# Substitutions in an antibody Fv modelled against filamentous hemagglutinin

The target was bacterial filamentous hemagglutinin, represented by this sequence: MLGANGTKTASKTLWKGKGKERIDVENPNPGQRPGQVHYQDNKNNKYLYDPETKSFPNAPKSVNKMLSDKKFRAAIDKAMTKYLGE

Starting Fv, with VH and VL each numbered sequentially: VH: QVQLQQSGPRLVRPSQTLSLTCAISGDSISSKNARWSWIRQSPSRGLEWLGRTKPPDFENDDYAVSVKSRITVNPDTSRNQFTLQLNSVTPEDTALYYCARDGGTGFEQPFYFAYWGQGTLVTVSS VL: QSALTQPASVSGSPGQSITISCTGTSSDVGRLGYVSWYQQHPDKAPKVLLYEVNERPSGVSSRFSGSKSGNTASLTISGLQAEDQADYHCSSLYYPSKFVFGGGTKLTVL

A model of the two together, with the target as the first chain:
Amino acid sequence: MLGANGTKTASKTLWKGKGKERIDVENPNPGQRPGQVHYQDNKNNKYLYDPETKSFPNAPKSVNKMLSDKKFRAAIDKAMTKYLGE
Amino acid sequence: QVQLQQSGPRLVRPSQTLSLTCAISGDSISSKNARWSWIRQSPSRGLEWLGRTKPPDFENDDYAVSVKSRITVNPDTSRNQFTLQLNSVTPEDTALYYCARDGGTGFEQPFYFAYWGQGTLVTVSS
Amino acid sequence: QSALTQPASVSGSPGQSITISCTGTSSDVGRLGYVSWYQQHPDKAPKVLLYEVNERPSGVSSRFSGSKSGNTASLTISGLQAEDQADYHCSSLYYPSKFVFGGGTKLTVL
Repeated sequence: MLGANGTKTASKTLWKGKGKERIDVENPNPGQRPGQVHYQDNKNNKYLYDPETKSFPNAPKSVNKMLSDKKFRAAIDKAMTKYLGE
Repeated sequence: QVQLQQSGPRLVRPSQTLSLTCAISGDSISSKNARWSWIRQSPSRGLEWLGRTKPPDFENDDYAVSVKSRITVNPDTSRNQFTLQLNSVTPEDTALYYCARDGGTGFEQPFYFAYWGQGTLVTVSS
Repeated sequence: QSALTQPASVSGSPGQSITISCTGTSSDVGRLGYVSWYQQHPDKAPKVLLYEVNERPSGVSSRFSGSKSGNTASLTISGLQAEDQADYHCSSLYYPSKFVFGGGTKLTVL
């Protein structure tokens, strides 16, 4: 279960883009409910990050292209290591 | 309050195309909080998810591997409905077919089927 | 994608607790832990009992609870009642956009 060895975290923003764009990590009940990392766009759509493919497989191409940005990727790495115990 | 009403033929001959329609009330086919799925049920295979609608800008097809060469799931925004087309059917496609709403990538991020149609038993036989 | 493995049947007496297993792989049950459970009475569509392993939708009894360890999820029904006699199905997210179901479990209440 993702986040089972991580830190209890209700919701925390780790990156902000323009407008409403952000990356949040959530791990509200480690070991009882899966943790997650998602990107939220300017239209309030949320896209779940998949650690195995290292991508957003259920998302438009434009979301996956953001993984080329160093700060964007660093926020995902921080979510995985610091909050989700990966 | 969300209701799914199915329609379509109950008998289809082998090699023909199975076509079903699911009309939506109490929600929109274009809702950002939902995707729209087809699921079938048979005694031998139980419940089997077949596929769901794909928004225009998404890269990945959302069809089960077992049927991906024969299936199409299309939204119809003007009629607030979606369709299943399954080509080249065989008797193994005989099943009770359901449409269902799932959360997909909505704000709640729910990955479950809260709302189901009434079911349509489709028999594939000569 | 293979169906998730459930026992074909389980049984119990009123007031007892029973557990139904749902075993998958690291690509579904073991991947992100997005598992849901459905109850189905004869001639009815399935009804969701749990999602995200152990979350209950509004209106679902607290007698239904869920857990997961590795590639196996479990549904526990405590205080078994006659109306719990039904078929039970698990499902899991397979890749974030696809789903797989278990073969189903028939629960008999004696």

All structures and binding effects were predicted by computation, and none was measured experimentally.

## VH F107G

VH F107G made predicted binding much stronger. In CDR-H3, the phenylalanine had rested against target N44 and K46 and formed a backbone hydrogen bond to K46, whereas glycine only grazed target Q36. These contacts did not explain the gain, although removing the ring may have relieved strain in the loop. The variant became the working design.

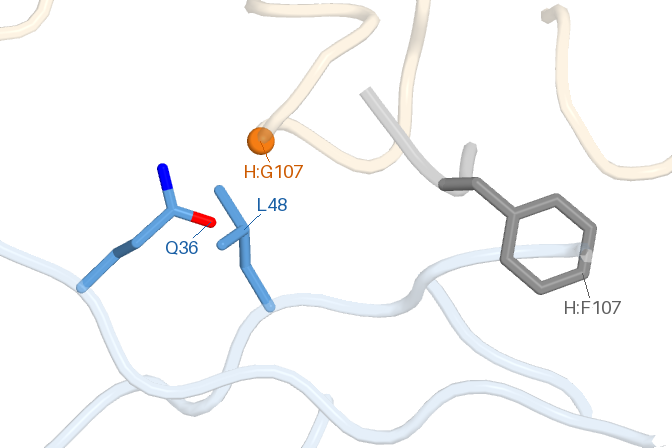
VH F107G is shown with the old side chain in gray, the new residue in orange and target Q36 and L48 in blue. Here and below, any dashes link polar atoms that lie close in one sampled model; the description keeps to bonds found in a majority of the models.

## VH D57N

The modelled interface deteriorated sharply with VH D57N. The CDR-H2 aspartate had contacted target P60 and shared a main-chain hydrogen bond with target K61. The asparagine variant could not be placed reliably. Because the two side chains are similar in size, the negative charge near K61 may have mattered.

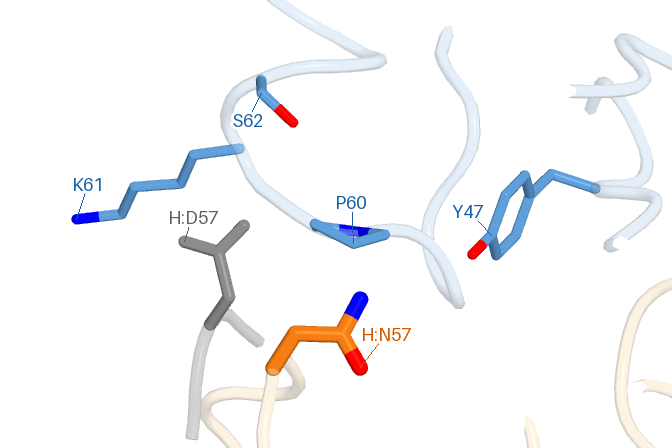
VH D57N is shown with target Y47, P60, K61 and S62.

## VH N33Y

VH N33Y gave a far poorer predicted binder. Asparagine in CDR-H1 had hydrogen-bonded to the backbone of target K46. Tyrosine instead lay against target N45, while VL Y95 gained packing and a hydrogen bond with target D50. These additions apparently could not replace a short polar side chain engaging the target strand.

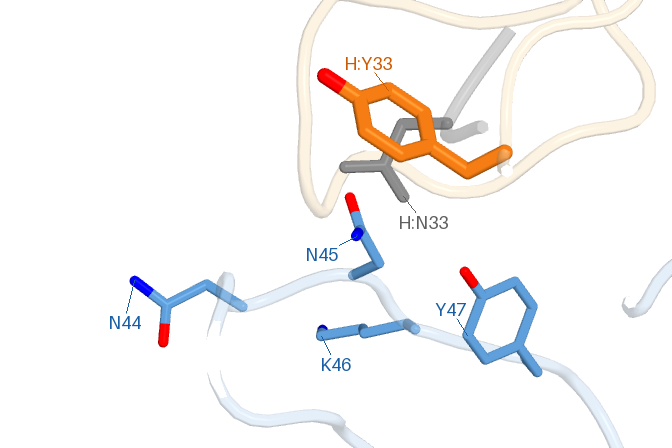
VH N33Y appears beside target N44, N45, K46 and Y47.

## VL Y34L

Computed binding went down with VL Y34L. The CDR-L1 tyrosine had packed against target P34 and L48, but leucine only brushed target Q36 and L48, and VL E52 lost contact with P34. The smaller side chain probably covered this nonpolar patch less well.

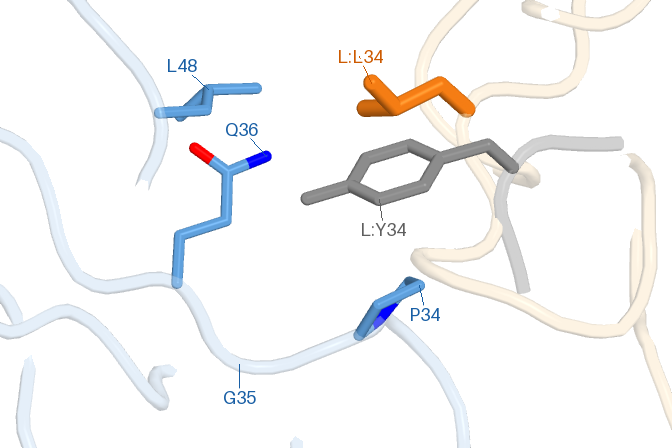
VL Y34L is shown with target P34, G35, Q36 and L48.

## VL L32T

VL L32T was expected to reduce affinity greatly. This CDR-L1 leucine had made nonpolar contacts with target L2 and P51, and no dependable binding geometry emerged for threonine. Its short, β-branched side chain may have been unable to reach the same surface.

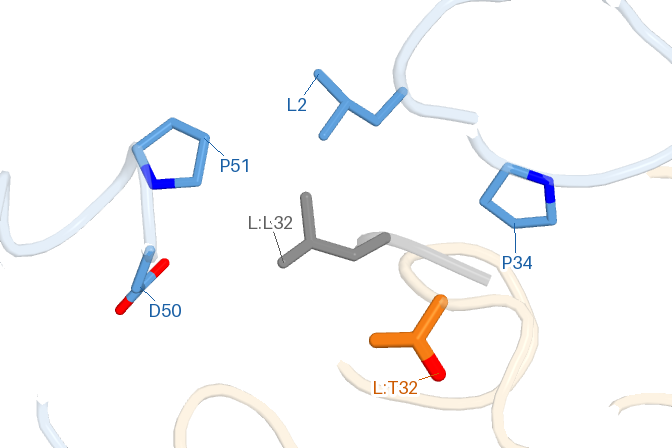
VL L32T is drawn with target L2, P34, D50 and P51.

## VL Y34F

Predicted binding was weaker with VL Y34F. Phenylalanine retained the contact with target L48 but not with target P34, which also lost VL E52 as a neighbor and gained VL V53. Together with the leucine result, this suggested that hydrophobicity alone was insufficient and that the tyrosine hydroxyl contributed to the fit.

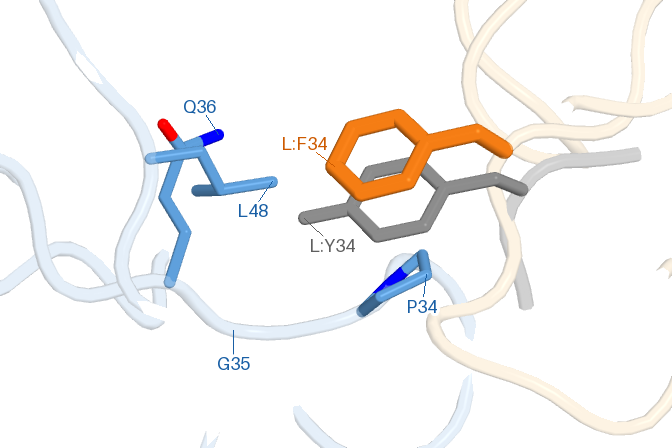
VL Y34F appears with target P34, G35, Q36 and L48.

## VH F58P

With VH F58P, computed binding went down steeply. The CDR-H2 phenylalanine had lain across target loop residues N58, A59 and P60, while the proline variant's placement was uncertain. Proline removes the aromatic surface and restricts the backbone, and either effect could have contributed.

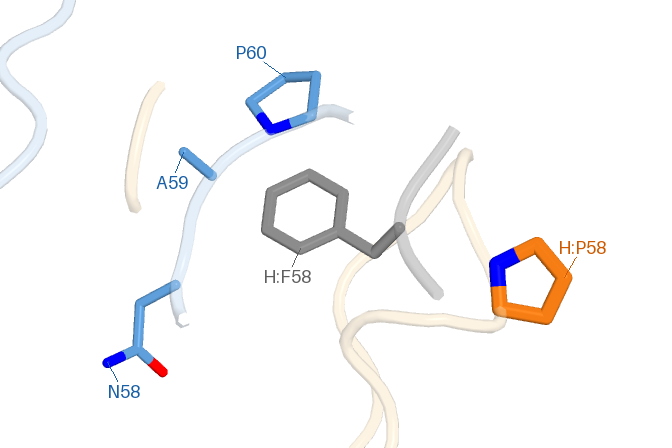
VH F58P is overlaid on the earlier design's pose beside target N58, A59 and P60.

## VL E55Q

The modelled interface improved with VL E55Q. In CDR-L2, a salt bridge to target R33 became a hydrogen bond, with packing on that arginine preserved. VL N54 also gained a hydrogen bond to the backbone of target Q32. Since VL E52 already offered R33 a negative charge, a neutral partner of unchanged length may have suited it better than a second acid. The substitution joined VH F107G in the working design.

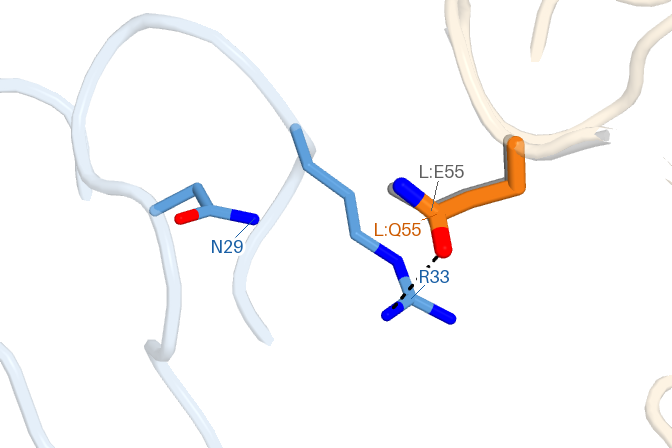
VL E55Q is shown with target N29 and R33.

## VH F58S

VH F58S left predicted binding much weaker. Serine formed a hydrogen bond to the backbone of target N58 but gave up the ring's packing along N58, A59 and P60. Hydrogen bonds from VH R52 to target N58 and from VL Q55 to target R33 disappeared, as did the contact of VL K68 with target M1. Like proline, serine pointed to a need for a broad nonpolar side chain here.

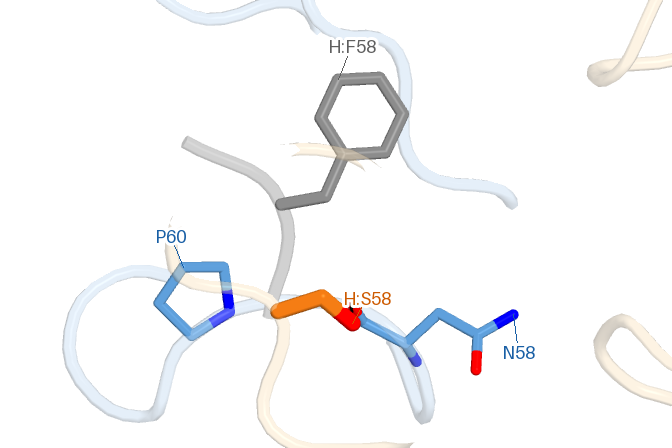
VH F58S is shown with target N58 and P60, with the previous binder overlaid on the new pose.

## VL P96L

The VL P96L variant was a poorer predicted binder. The CDR-L3 proline had made only glancing contact with target D50, T53 and P57, whereas leucine packed against target L48, D50 and P57. The closer packing did not account for the decline, and proline may instead have served to shape the loop.

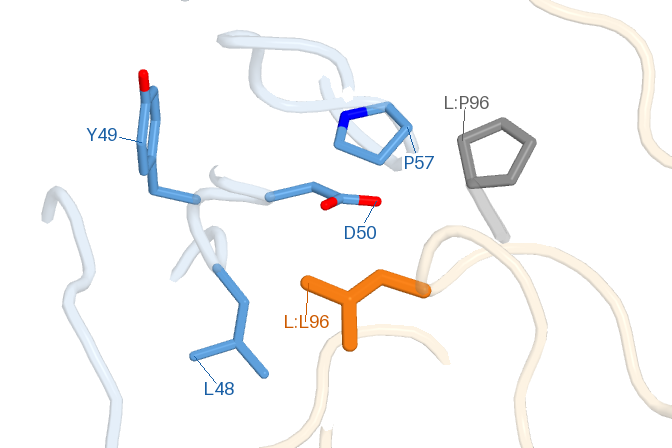
VL P96L is drawn with target L48, Y49, D50 and P57, with the previous binder superimposed on the new pose.

## VL Y95R

VL Y95R was expected to reduce affinity. Tyrosine in CDR-L3 had rested on target E52 and T53, but arginine found no persistent partner despite the nearby acidic residues. A flexible, charged side chain seemed less suited to this surface than a ring.

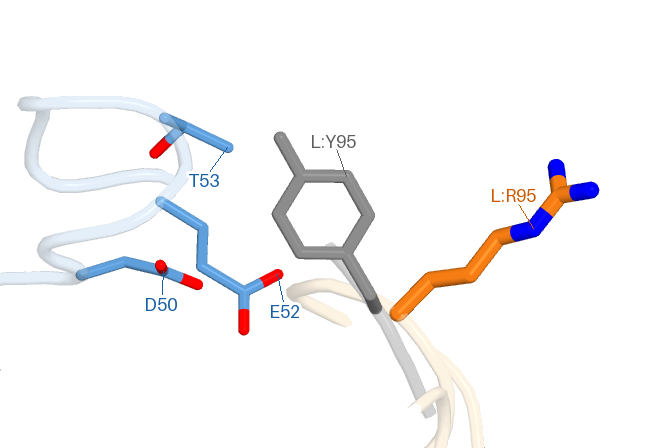
VL Y95R appears beside target D50, E52 and T53.

## VL Q55D

The modelled interface deteriorated markedly with VL Q55D. Aspartate still packed against target R33 and replaced glutamine's hydrogen bond with a salt bridge. However, VL Y34 lost its packing with target P34, VL E52 its packing with R33, and VL N54 its bond to the target Q32 backbone. Both acids thus fared worse than glutamine, and the shorter one may have displaced its neighbors in reaching the arginine.

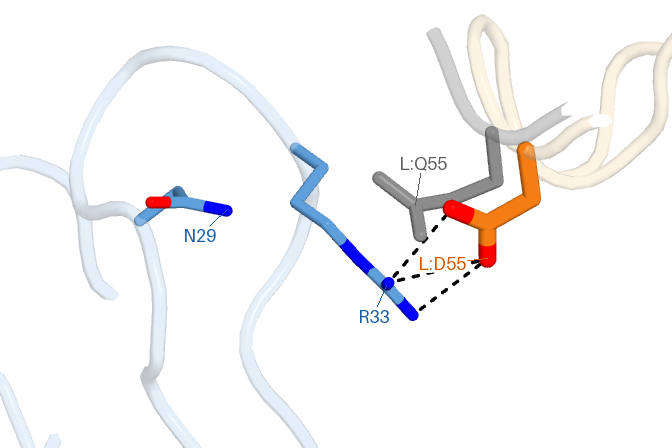
VL Q55D is shown with target N29 and R33.

## VH P110R

Computed binding went up substantially with VH P110R. The CDR-H3 proline had scarcely reached target L48, and arginine sat near target R33, a normally unfavorable pairing of like charges. Elsewhere in the loop, however, VH G107 gained a main-chain hydrogen bond with target K46, and VH Q109 packed against target Y47 and bonded to the L48 backbone. Removing proline may therefore have let the loop settle along the target strand, without arginine itself being the cause. The substitution was added to the working design.

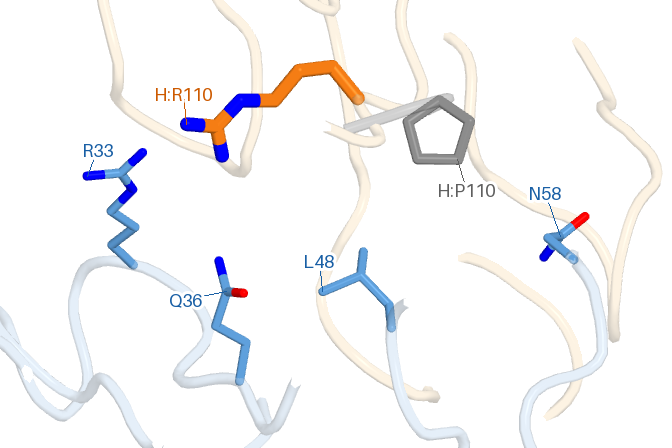
VH P110R is drawn with target R33, Q36, L48 and N58.

## VH G107N

Predicted binding was weaker after VH G107N. Asparagine kept the main-chain bond with target K46 and added a hydrogen bond to the target N44 backbone, while VH E108 gained contact with K46. The extra contacts left the outcome unexplained. Glycine's advantage over both phenylalanine and asparagine suggested that small size or backbone freedom mattered more.

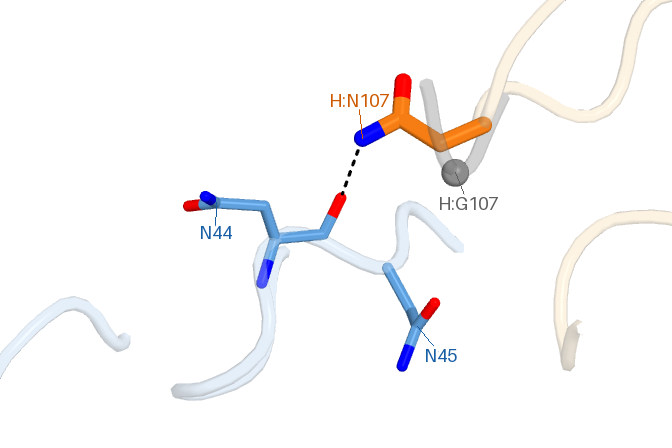
VH G107N appears with target N44 and N45.

## VH R52I

VH R52I produced a poorer predicted binder. The CDR-H2 arginine had hydrogen-bonded to target N58, whereas isoleucine made no lasting contact. VH K32 replaced VH N33 against target N45, VH R35 replaced VH F111 against N58, and VH K54 bonded to the target P57 backbone. This rearrangement apparently did not compensate for losing the long polar side chain.

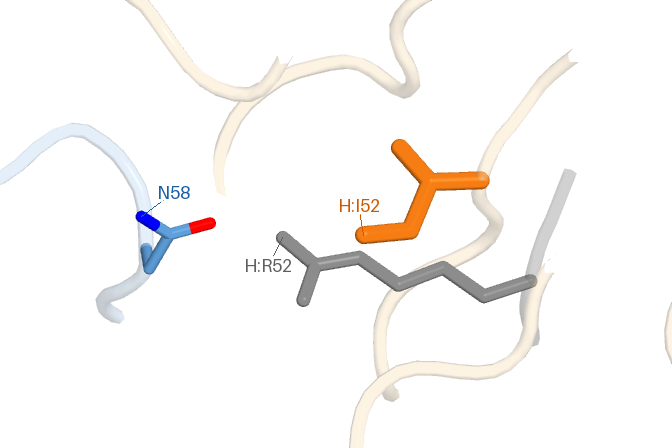
VH R52I is shown with target N58.

## VL L32Q

Computed binding was essentially unchanged by VL L32Q. Leucine's packing against target L2 and P51 gave way to a hydrogen bond with target D50, seemingly an even exchange. The working design kept leucine.

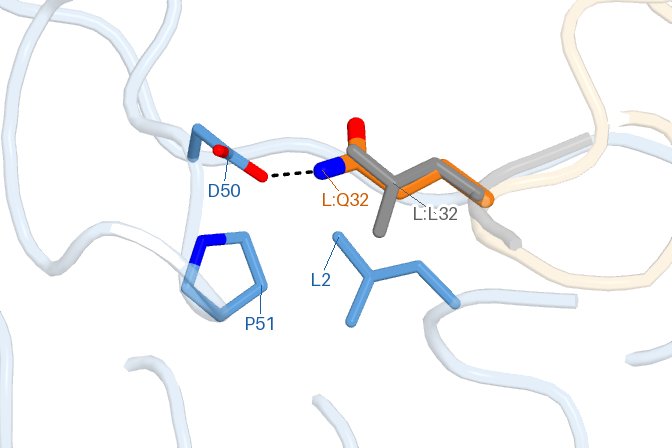
VL L32Q is drawn with target L2, D50 and P51.

## VL Y95F

VL Y95F left predicted affinity about the same. Phenylalanine did not maintain tyrosine's contact with target T53, and VH N33 lost its packing against target N45. Set beside the arginine result, this suggested that the ring mattered more than the hydroxyl, although the contacts did not show why. Tyrosine was retained.

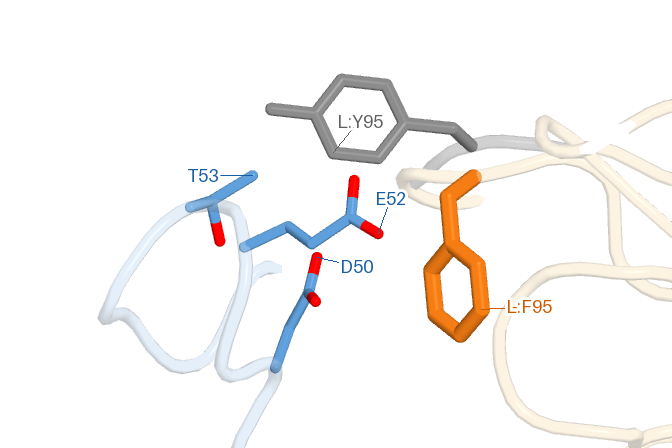
VL Y95F appears with target D50, E52 and T53.

## VL L32H

The modelled interface deteriorated with VL L32H. Like glutamine, histidine traded packing against target L2 and P51 for a hydrogen bond to target D50, and VH E108 additionally contacted target K46. The shared bond could not explain the differing outcomes. Leucine and glutamine may have fitted this site more readily than a rigid ring or the short threonine.

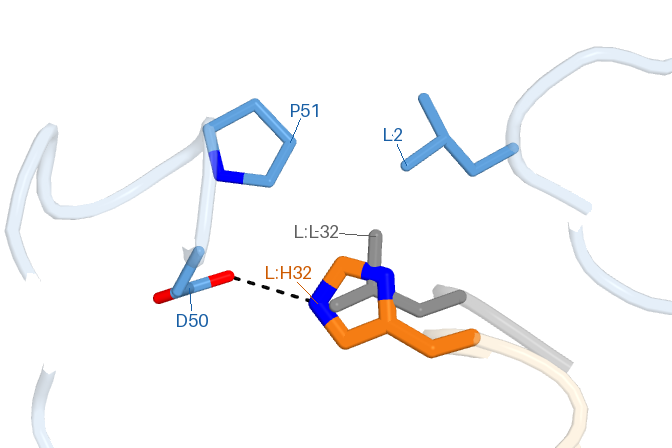
VL L32H is shown with target L2, D50 and P51.

## Final design and predicted preferences

The best design combined VH F107G/P110R with VL E55Q and was a far better predicted binder than the starting Fv.

Final sequence: VH: QVQLQQSGPRLVRPSQTLSLTCAISGDSISSKNARWSWIRQSPSRGLEWLGRTKPPDFENDDYAVSVKSRITVNPDTSRNQFTLQLNSVTPEDTALYYCARDGGTGGEQRFYFAYWGQGTLVTVSS VL: QSALTQPASVSGSPGQSITISCTGTSSDVGRLGYVSWYQQHPDKAPKVLLYEVNQRPSGVSSRFSGSKSGNTASLTISGLQAEDQADYHCSSLYYPSKFVFGGGTKLTVL

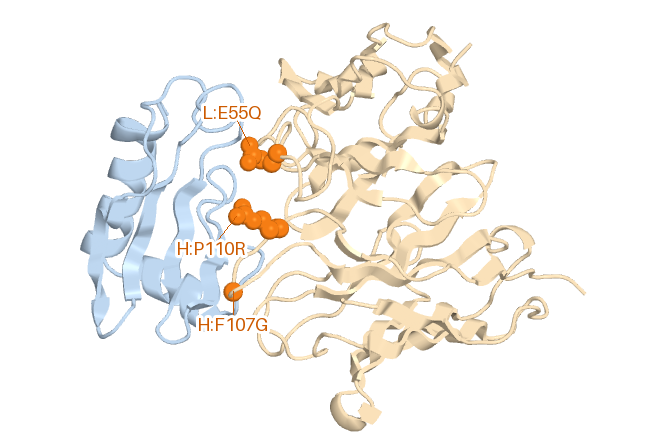
The final complex is shown with the target in pale blue, the binder in pale orange and VH F107G/P110R and VL E55Q as orange spheres.

The predictions favored hydrogen bonds to the backbone of the target K46–L48 strand, supplied by VH N33, G107 and Q109. Glycine was preferred at VH 107 and arginine over proline at VH 110. Along target N58–K61, they favored an aromatic ring at VH 58, an acid at VH 57 and a long hydrogen-bond donor at VH 52.

In VL, the models paired target R33 with the acidic E52 and a neutral glutamine at 55, while VL R31, which was never varied, formed salt bridges with target D50 and E52. They favored tyrosine at VL 34, leucine or glutamine at VL 32, an aromatic residue at VL 95 and proline at VL 96. They disfavored added bulk at VH 33 or 107, removal of the VH F58 ring or the VL Y34 hydroxyl, threonine or histidine at VL 32, and an acid at VL 55, even when it formed a salt bridge.